Engineer: The target is a DUF1722 domain-containing protein from the TACK group.

Target sequence: MLKEIPPLKVDSLSLADIHQFVYERFFEAKNHNDLNELIRFHTNNKYLFMAHSPNHLKKLGNLVANKNKDNPKEIFEKYYLIMRRLLQKNPTSRSHLNTVYHIVSHFSKDLTKEQKNEFLKIIENLKVDEKELRDILLTLKNWTMKFDKRYLIRQTYFLLFT

Starting binder: MSKKERREEVLETLDEAERLSEEISENISDEAFDELVKLIRSSVPNPLLREDVLKEIRVLKKLIEEGDREAEEALLIIVWYAIIASYFSSR

Predicted starting complex, target first:
């Protein structure tokens, strides 16, 4: 059983620590009133938000698309309210698995048939708890680095269970 | 059917989805798209997920026809997800 400490890391991050980091990054973008910074923020938190609430994530995505070309200040205010509600919902084992399925799909062209088979074997026997989820996230993080998946490398979701 | 046989079936389905997605992206093939729709209908038994995925891939095909290269990647991602999610939900 591998515990909360990754190799050589002194401290692990609580969910509250991760949420504080997310709020700080949000308010940096909001204070600049820059929708491009909001888009980047949204992208970096997509899978963390998916694990919390897919429904609220969809609403946040619609705001970022900004089809109606609303005032940036108004977009940030609406985003904040929805994001706050989203972060108050606890992830479940099922929501984490769903998030993992979405992440692994980014590796569709990178994995050999043997690697795909081994992943399926791991997941079909998975009784999702913190240790098993940590092991899967470590695997996905390692694949992210190995295959240079720049979209995924900054995902705050990978901070969970470190 | 054994777990190994189901995994092999899922892997074969993923291989076919990858091949069809590449044909759609490279050749704008309506025939490959029709085959992909058939694959999704046979591989995704949950009707809500199936119809959501079919709706999404039609949008993505139109974007691919317009030259959107991110839509090419998104097409394969959503199809892969649907097949994998269906495999585990049928347990």
């Amino acid at each position: 059983m591998l515990k909360e400490i990754p190799p050589l890391k002194v401290d692990s991050l609580s969910l509250a620590d991760i949420h504080q980091f997310v709020y700080e990054r949000f308010f940096e973008a909001k204070n600049h009133n820059d929708l491009n910074e909001l888009i980047r923020f949204h992208t970096n938190n997509k899978y963390l938000f998916m694990a919390h609430s897919p429904n609220h994530l969809k609403k946040l995505g619609n705001l970022v698309a900004n089809k109606n070309k609303d005032n940036p200040k108004e977009i940030f205010e609406k985003y904040y309210l929805i994001m706050r509600r989203l972060l108050q919902k606890n992830p479940t084992s099922r929501s984490h698995l769903n998030t993992v399925y979405h992440i692994v799909s980014h590796f569709s062209k990178d994995l050999t048939k043997e690697q795909k088979n081994e992943f399926l074997k791991i997941i079909e026997n998975l009784k999702v708890d913190e240790k098993e989820l940590r092991d899967i996230l470590l695997t996905l993080k390692n694949w992210t680095m190995k295959f240079d998946k720049r979209y995924l490398i900054r995902q705050t979701y990978f901070l969970l269970f470190t | 059917m054994s777990k190994k046989e189901r995994r092999e079936e899922v892997l074969e389905t993923l291989d076919e989805a990858e091949r069809l997605s590449e044909e759609i992206s490279e050749n704008i093939s309506d025939e490959a798209f029709d085959e992909l729709v058939k694959l999704i209908r046979s591989s995704v038994p949950n009707p809500l997920l199936r119809e959501d995925v079919l709706k999404e891939i039609r949008v993505l095909k139109k974007l691919i026809e317009e030259g959107d290269r991110e839509a090419e990647e998104a097409l394969l991602i959503i199809v892969w997800y649907a097949i994998i999610a269906s495999y585990f939900s049928s347990r």

Analyst: All structures and binding effects here are computational predictions, not experimental measurements.

Engineer: Verdict on R7K with W80N in the binder?

Analyst: Detrimental, by prediction. The parent's Arg7 hydrogen-bonds to target Asn117 and salt-bridges Glu124, while its Trp80 rests against target Val104, Ser105, Ser108 and Lys116. The mutant cannot be placed reliably, so neither mutation can be singled out.

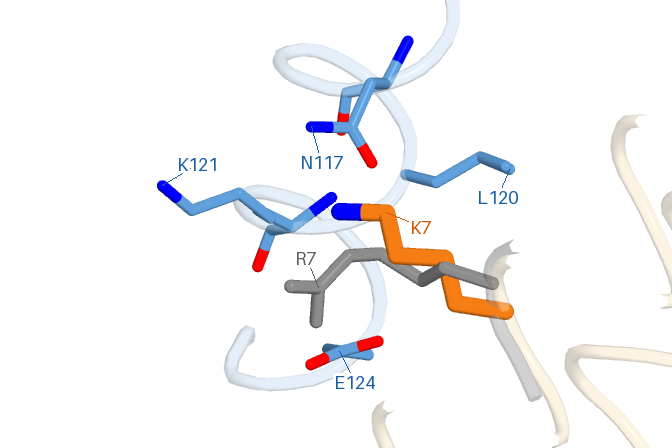
R7K overlaid on the parent's pose near target Asn117, Leu120, Lys121 and Glu124, with the old side chain gray, the new orange and target residues blue. Throughout, dashed lines are the polar contacts of just the one model drawn; the discussion ignores those that don't recur across predictions.

Engineer: Do I77Q and W80F confer improved recognition of the target?

Analyst: Yes, predicted recognition improves greatly, and this becomes the parent. Binder Gln77 keeps isoleucine's contacts with target Ser105 and His106, and Phe80 keeps tryptophan's. Glutamine may suit those polar neighbors better, but such similar contacts don't explain the size of the gain.

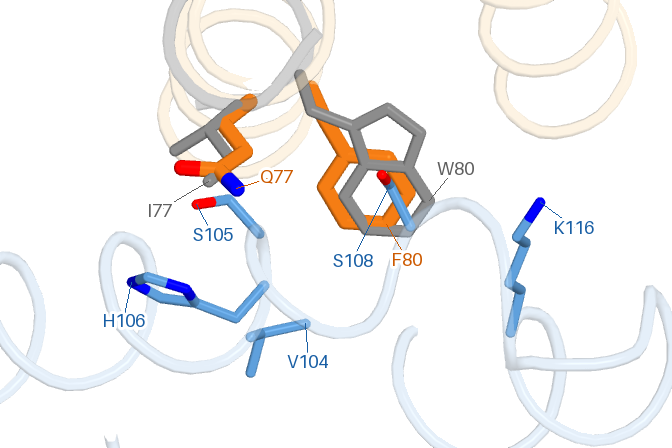
I77Q and W80F beside target Val104, Ser105, His106, Ser108 and Lys116.

Engineer: Are I57L and R91Q something I'd regret ordering, binding-wise?

Analyst: No, they improve predicted binding, and both carry forward. Binder position 57, in helix 3, has no lasting target contact either way. The binder's terminal Arg91 hydrogen-bonds to the backbone of target Ile123, whereas Gln91 only grazes Glu124. Elsewhere, binder Asp15 gains a salt bridge to target Lys113, which may help.

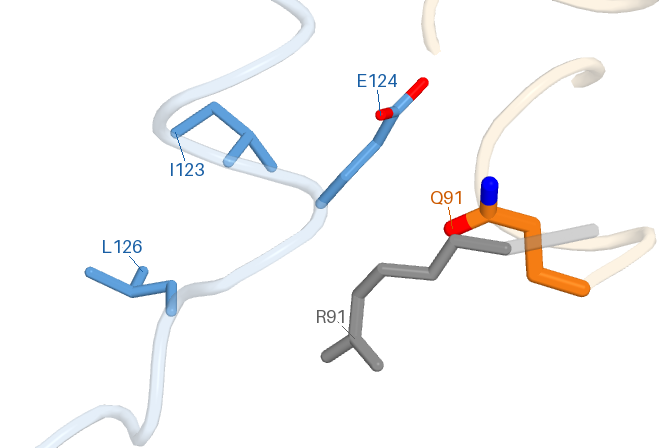
R91Q near target Ile123, Glu124 and Leu126.

Engineer: Verdict on N46D with R69K?

Analyst: Beneficial in the model, making this the new parent. Neither binder position, 46 in a loop or 69 in helix 4, touches the target consistently before or after, so contacts offer no explanation.

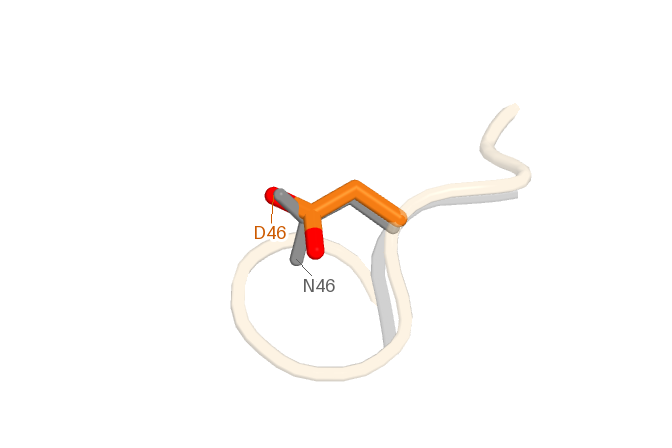
N46D, with no target residue close enough to draw.

Engineer: Do R7D and Y81H improve recognition?

Analyst: No, predicted recognition worsens sharply, with no dependable binding arrangement. Aspartate would put a negative charge where binder Arg7 pairs with target Glu124. Binder Tyr81 hydrogen-bonds to target Asn98 and lies against Tyr101 and His102, a span the shorter histidine may not cover. Either could be responsible.

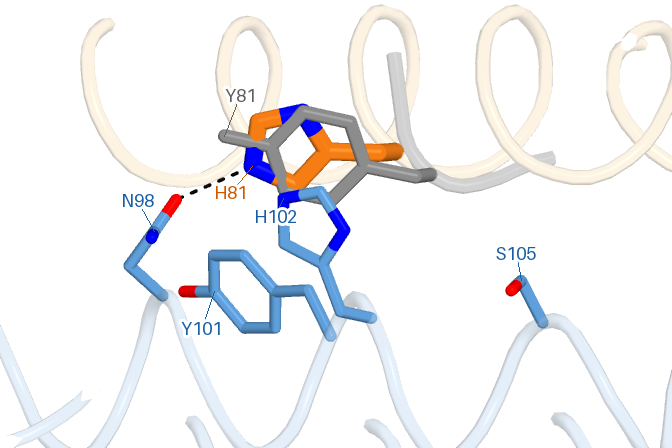
Y81H among target Asn98, Tyr101, His102 and Ser105.

Engineer: Would I regret ordering I84M with F88H?

Analyst: Probably; computed binding gets worse. Binder Met84 extends beyond isoleucine's partner, target Tyr101, to Phe119 and Leu120. Binder His88 hydrogen-bonds to target Tyr101 and reaches Leu97, but gives up phenylalanine's contacts with Leu120 and Glu124. A polar ring may suit this largely hydrophobic patch poorly, despite the new contacts.

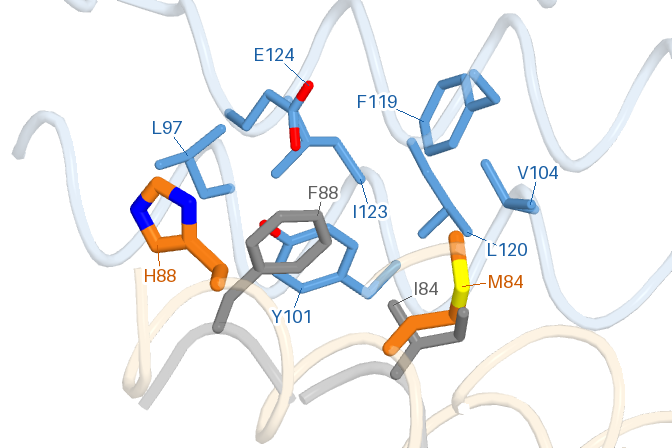
I84M and F88H with target Leu97, Tyr101, Val104, Phe119, Leu120, Ile123 and Glu124.

Engineer: Verdict on F80K with Q91K?

Analyst: Strongly detrimental, as modelled, and the binder's placement becomes uncertain. Binder Phe80 touches target Val104 and Lys116, so lysine there might bring like charges together. Binder Gln91 has little contact to lose, which makes position 80 the likelier cause, though unproven.

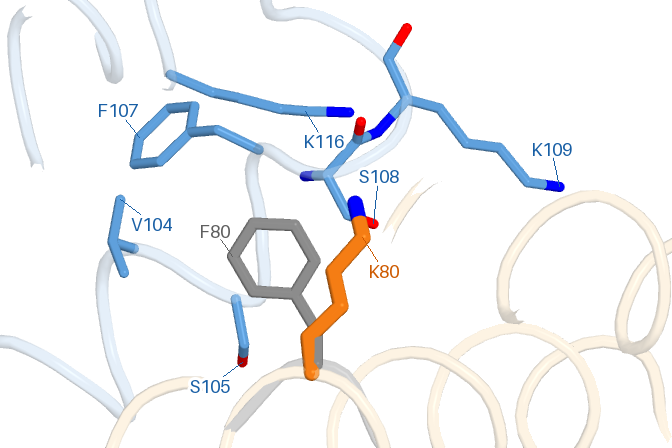
F80K overlaid on the parent's pose near target Val104, Ser105, Ser108, Lys109 and Lys116.

Engineer: Do R7Y and I84Y give better recognition?

Analyst: No, it is predicted to be far worse, without a trustworthy docked structure. Tyrosine cannot reproduce binder Arg7's salt bridge to target Glu124, and at binder position 84 its ring may crowd target Tyr101, which isoleucine already touches.

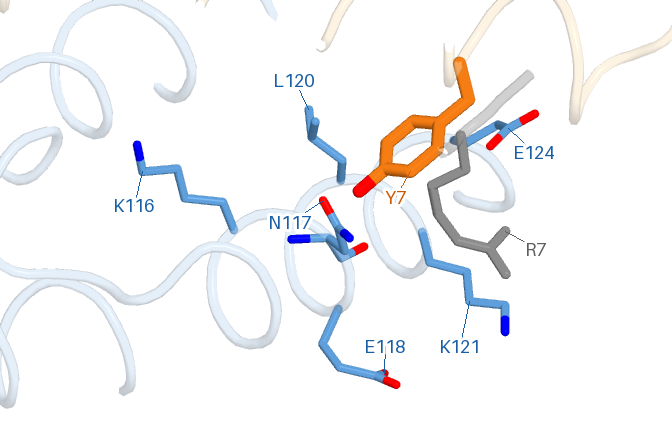
R7Y near target Lys116, Asn117, Glu118, Leu120, Lys121 and Glu124.

Engineer: Would K3L with E22K be an order to regret?

Analyst: Probably; expected binding weakens. In the binder's helix 1, Lys3 and Leu3 both just brush target Glu124, while Lys22 loses glutamate's faint contact with target Lys109. Both mutations remove a charge complementary to a nearby target residue, so longer-range attraction may matter, but the contacts say little.

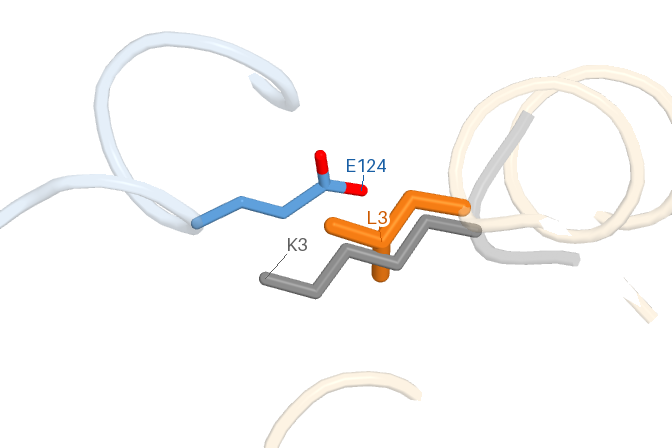
K3L near target Glu124.

Engineer: Verdict on R7H with F88L?

Analyst: Heavily detrimental, by prediction. Binder His7 hydrogen-bonds to target Asn117 and Glu124 but lacks arginine's salt bridge. Binder Leu88 keeps target Tyr101, Ile123 and Glu124. Both shorter side chains lose target Leu120, plausibly leaving that hydrophobic surface less covered.

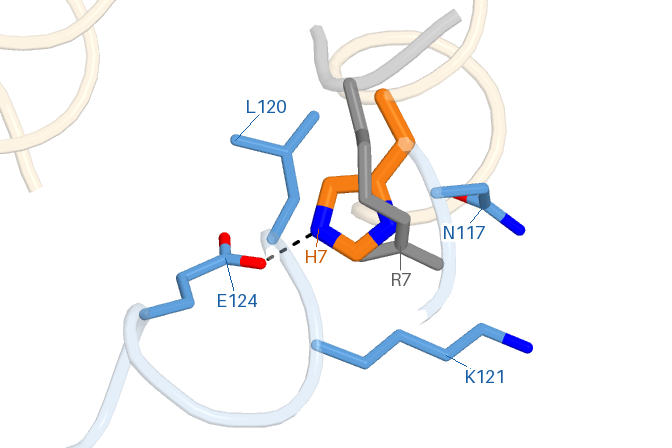
R7H beside target Asn117, Leu120, Lys121 and Glu124.

Engineer: Do Q77R and F80W confer improved recognition?

Analyst: No; predicted recognition is about the same, and the parent stays. Binder Arg77 still touches target Ser105 and His106 but loses the hydrogen bond that Gln77 makes to His106 in this parent. Binder Trp80 matches phenylalanine's contacts. With tryptophan tolerated here, the earlier large gain may owe something to replacing Ile77 with a polar residue.

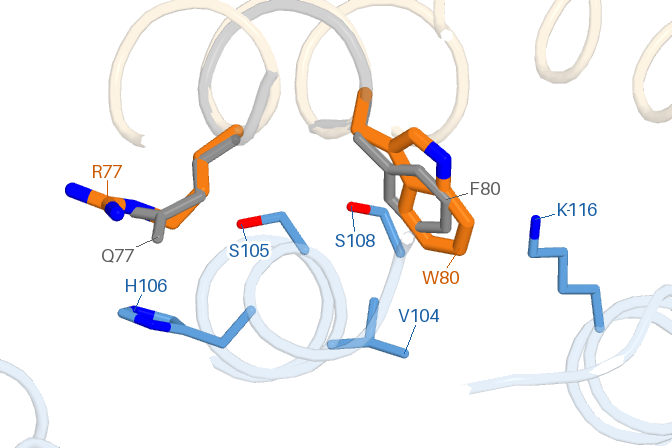
Q77R and F80W beside target Val104, Ser105, His106, Ser108 and Lys116.

Engineer: Would I regret F80Y with I84H?

Analyst: Probably; modelled binding gets much worse. Binder Tyr80 keeps target Ser105 and Ser108 but loses Val104 and Lys116. Binder His84 retains target Tyr101 and adds Phe119, while binder Phe88 trades target Leu120 and Ile123 for Leu97. The more polar pair may shift how helix 4 sits.

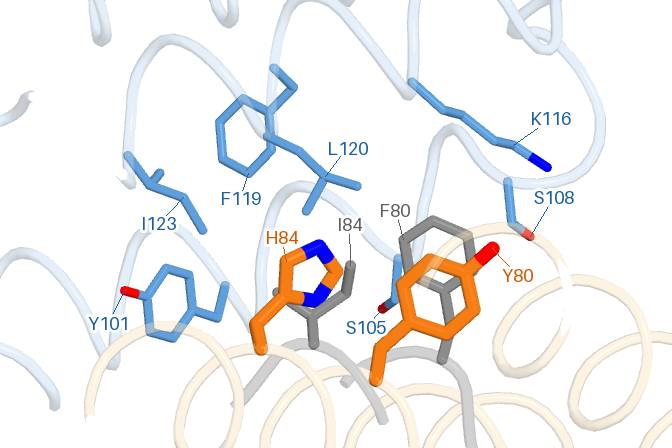
F80Y and I84H with target Tyr101, Ser105, Ser108, Lys116, Phe119, Leu120 and Ile123.

Engineer: Verdict on E18N with F80S?

Analyst: Beneficial, as computed, and both join the parent. Binder Asn18 exchanges glutamate's salt bridge to target Lys116 for a hydrogen bond to the Ser108 backbone. Binder Ser80 loses target Val104 and Lys116 but hydrogen-bonds to Ser108, and binder Tyr81 gains a backbone hydrogen bond with target Ser105. Small polar groups may fit this serine-bearing stretch more closely, though the credit can't be divided.

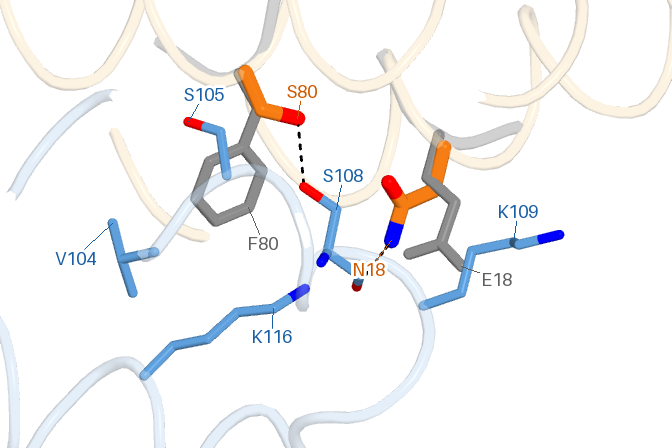
E18N and F80S near target Val104, Ser105, Ser108, Lys109 and Lys116.

Engineer: Do E8A and F88L improve recognition?

Analyst: No, predicted recognition drops steeply. Ala8 loses the salt bridge from binder Glu8 to target Lys113, although binder Asp15 picks one up. Binder Leu88 again fails to reach target Leu120. Both mutants containing F88L fare much worse, which suggests the ring matters, though each has another mutation.

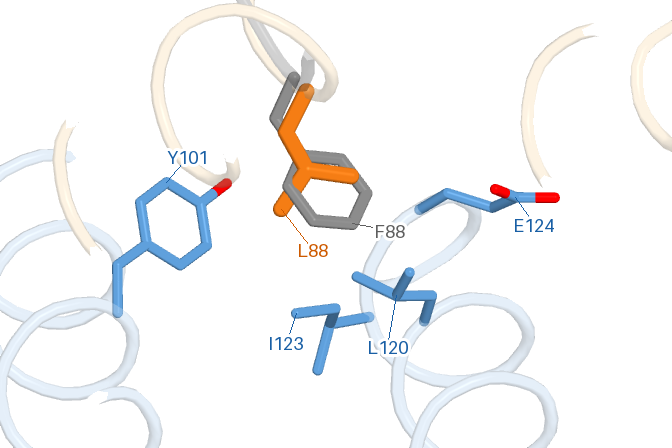
F88L beside target Tyr101, Leu120, Ile123 and Glu124.

Engineer: Are E8Y and L11Q something I'd regret ordering?

Analyst: Probably; predicted binding is far worse, and no reliable complex emerges. Tyrosine removes the charge that binder Glu8 offers target Lys113. Binder Leu11 nestles among target Lys113, Lys116, Asn117 and Leu120, where glutamine would probably cover the leucine and the lysines' hydrocarbon stems less well.

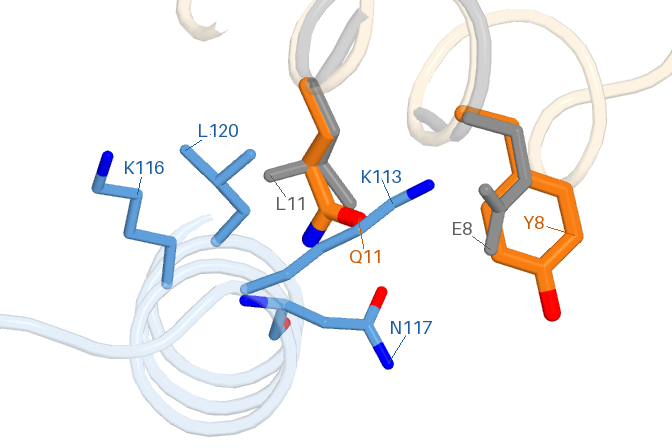
E8Y and L11Q overlaid on the parent's pose near target Lys113, Lys116, Asn117 and Leu120.

Engineer: Which design comes out best overall?

Analyst: The E18N and F80S mutant, with a confidently modelled interface and predicted binding far better than the start's. Relative to the start, it carries E18N, N46D, I57L, R69K, I77Q, W80S and R91Q.

Final binder: MSKKERREEVLETLDEANRLSEEISENISDEAFDELVKLIRSSVPDPLLREDVLKELRVLKKLIEEGDKEAEEALLQIVSYAIIASYFSSQ

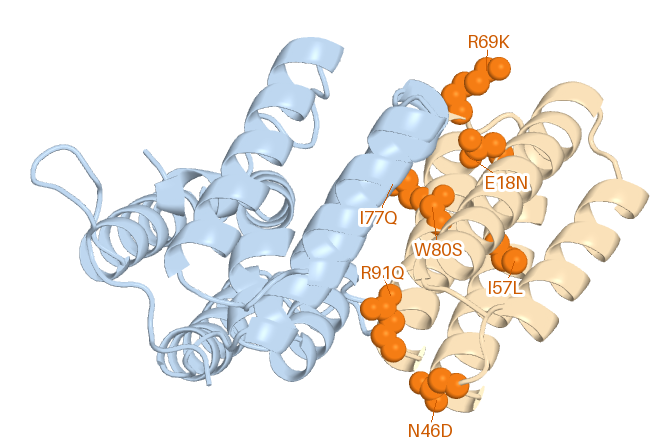
The final complex, with the target pale blue, the binder pale orange and side chains that differ from the start as orange spheres.

Engineer: What does this target want from a binder?

Analyst: The predictions favor an interface carried by binder helices 1 and 4. Hydrophobic binder residues Leu11, Ile84 and Phe88 together cover target Tyr101, Leu120 and Ile123. Charged partners flank them: binder Arg7 for target Glu124, and binder Glu8 for target Lys113. Binder Tyr81 reaches target Asn98 and His102.

Around target Ser105, His106 and Ser108, the predictions favor neutral hydrogen-bonding side chains, namely binder Asn18, Gln77 and Ser80. Position 80 needs no aromatic ring, though mutants with asparagine, lysine or tyrosine there fare worse.

They disfavor replacing binder Arg7 or Glu8, shrinking Tyr81 or Phe88, and putting polar groups at binder positions 11, 84 or 88. Because every mutant changes a pair of residues, each single-position preference remains an inference.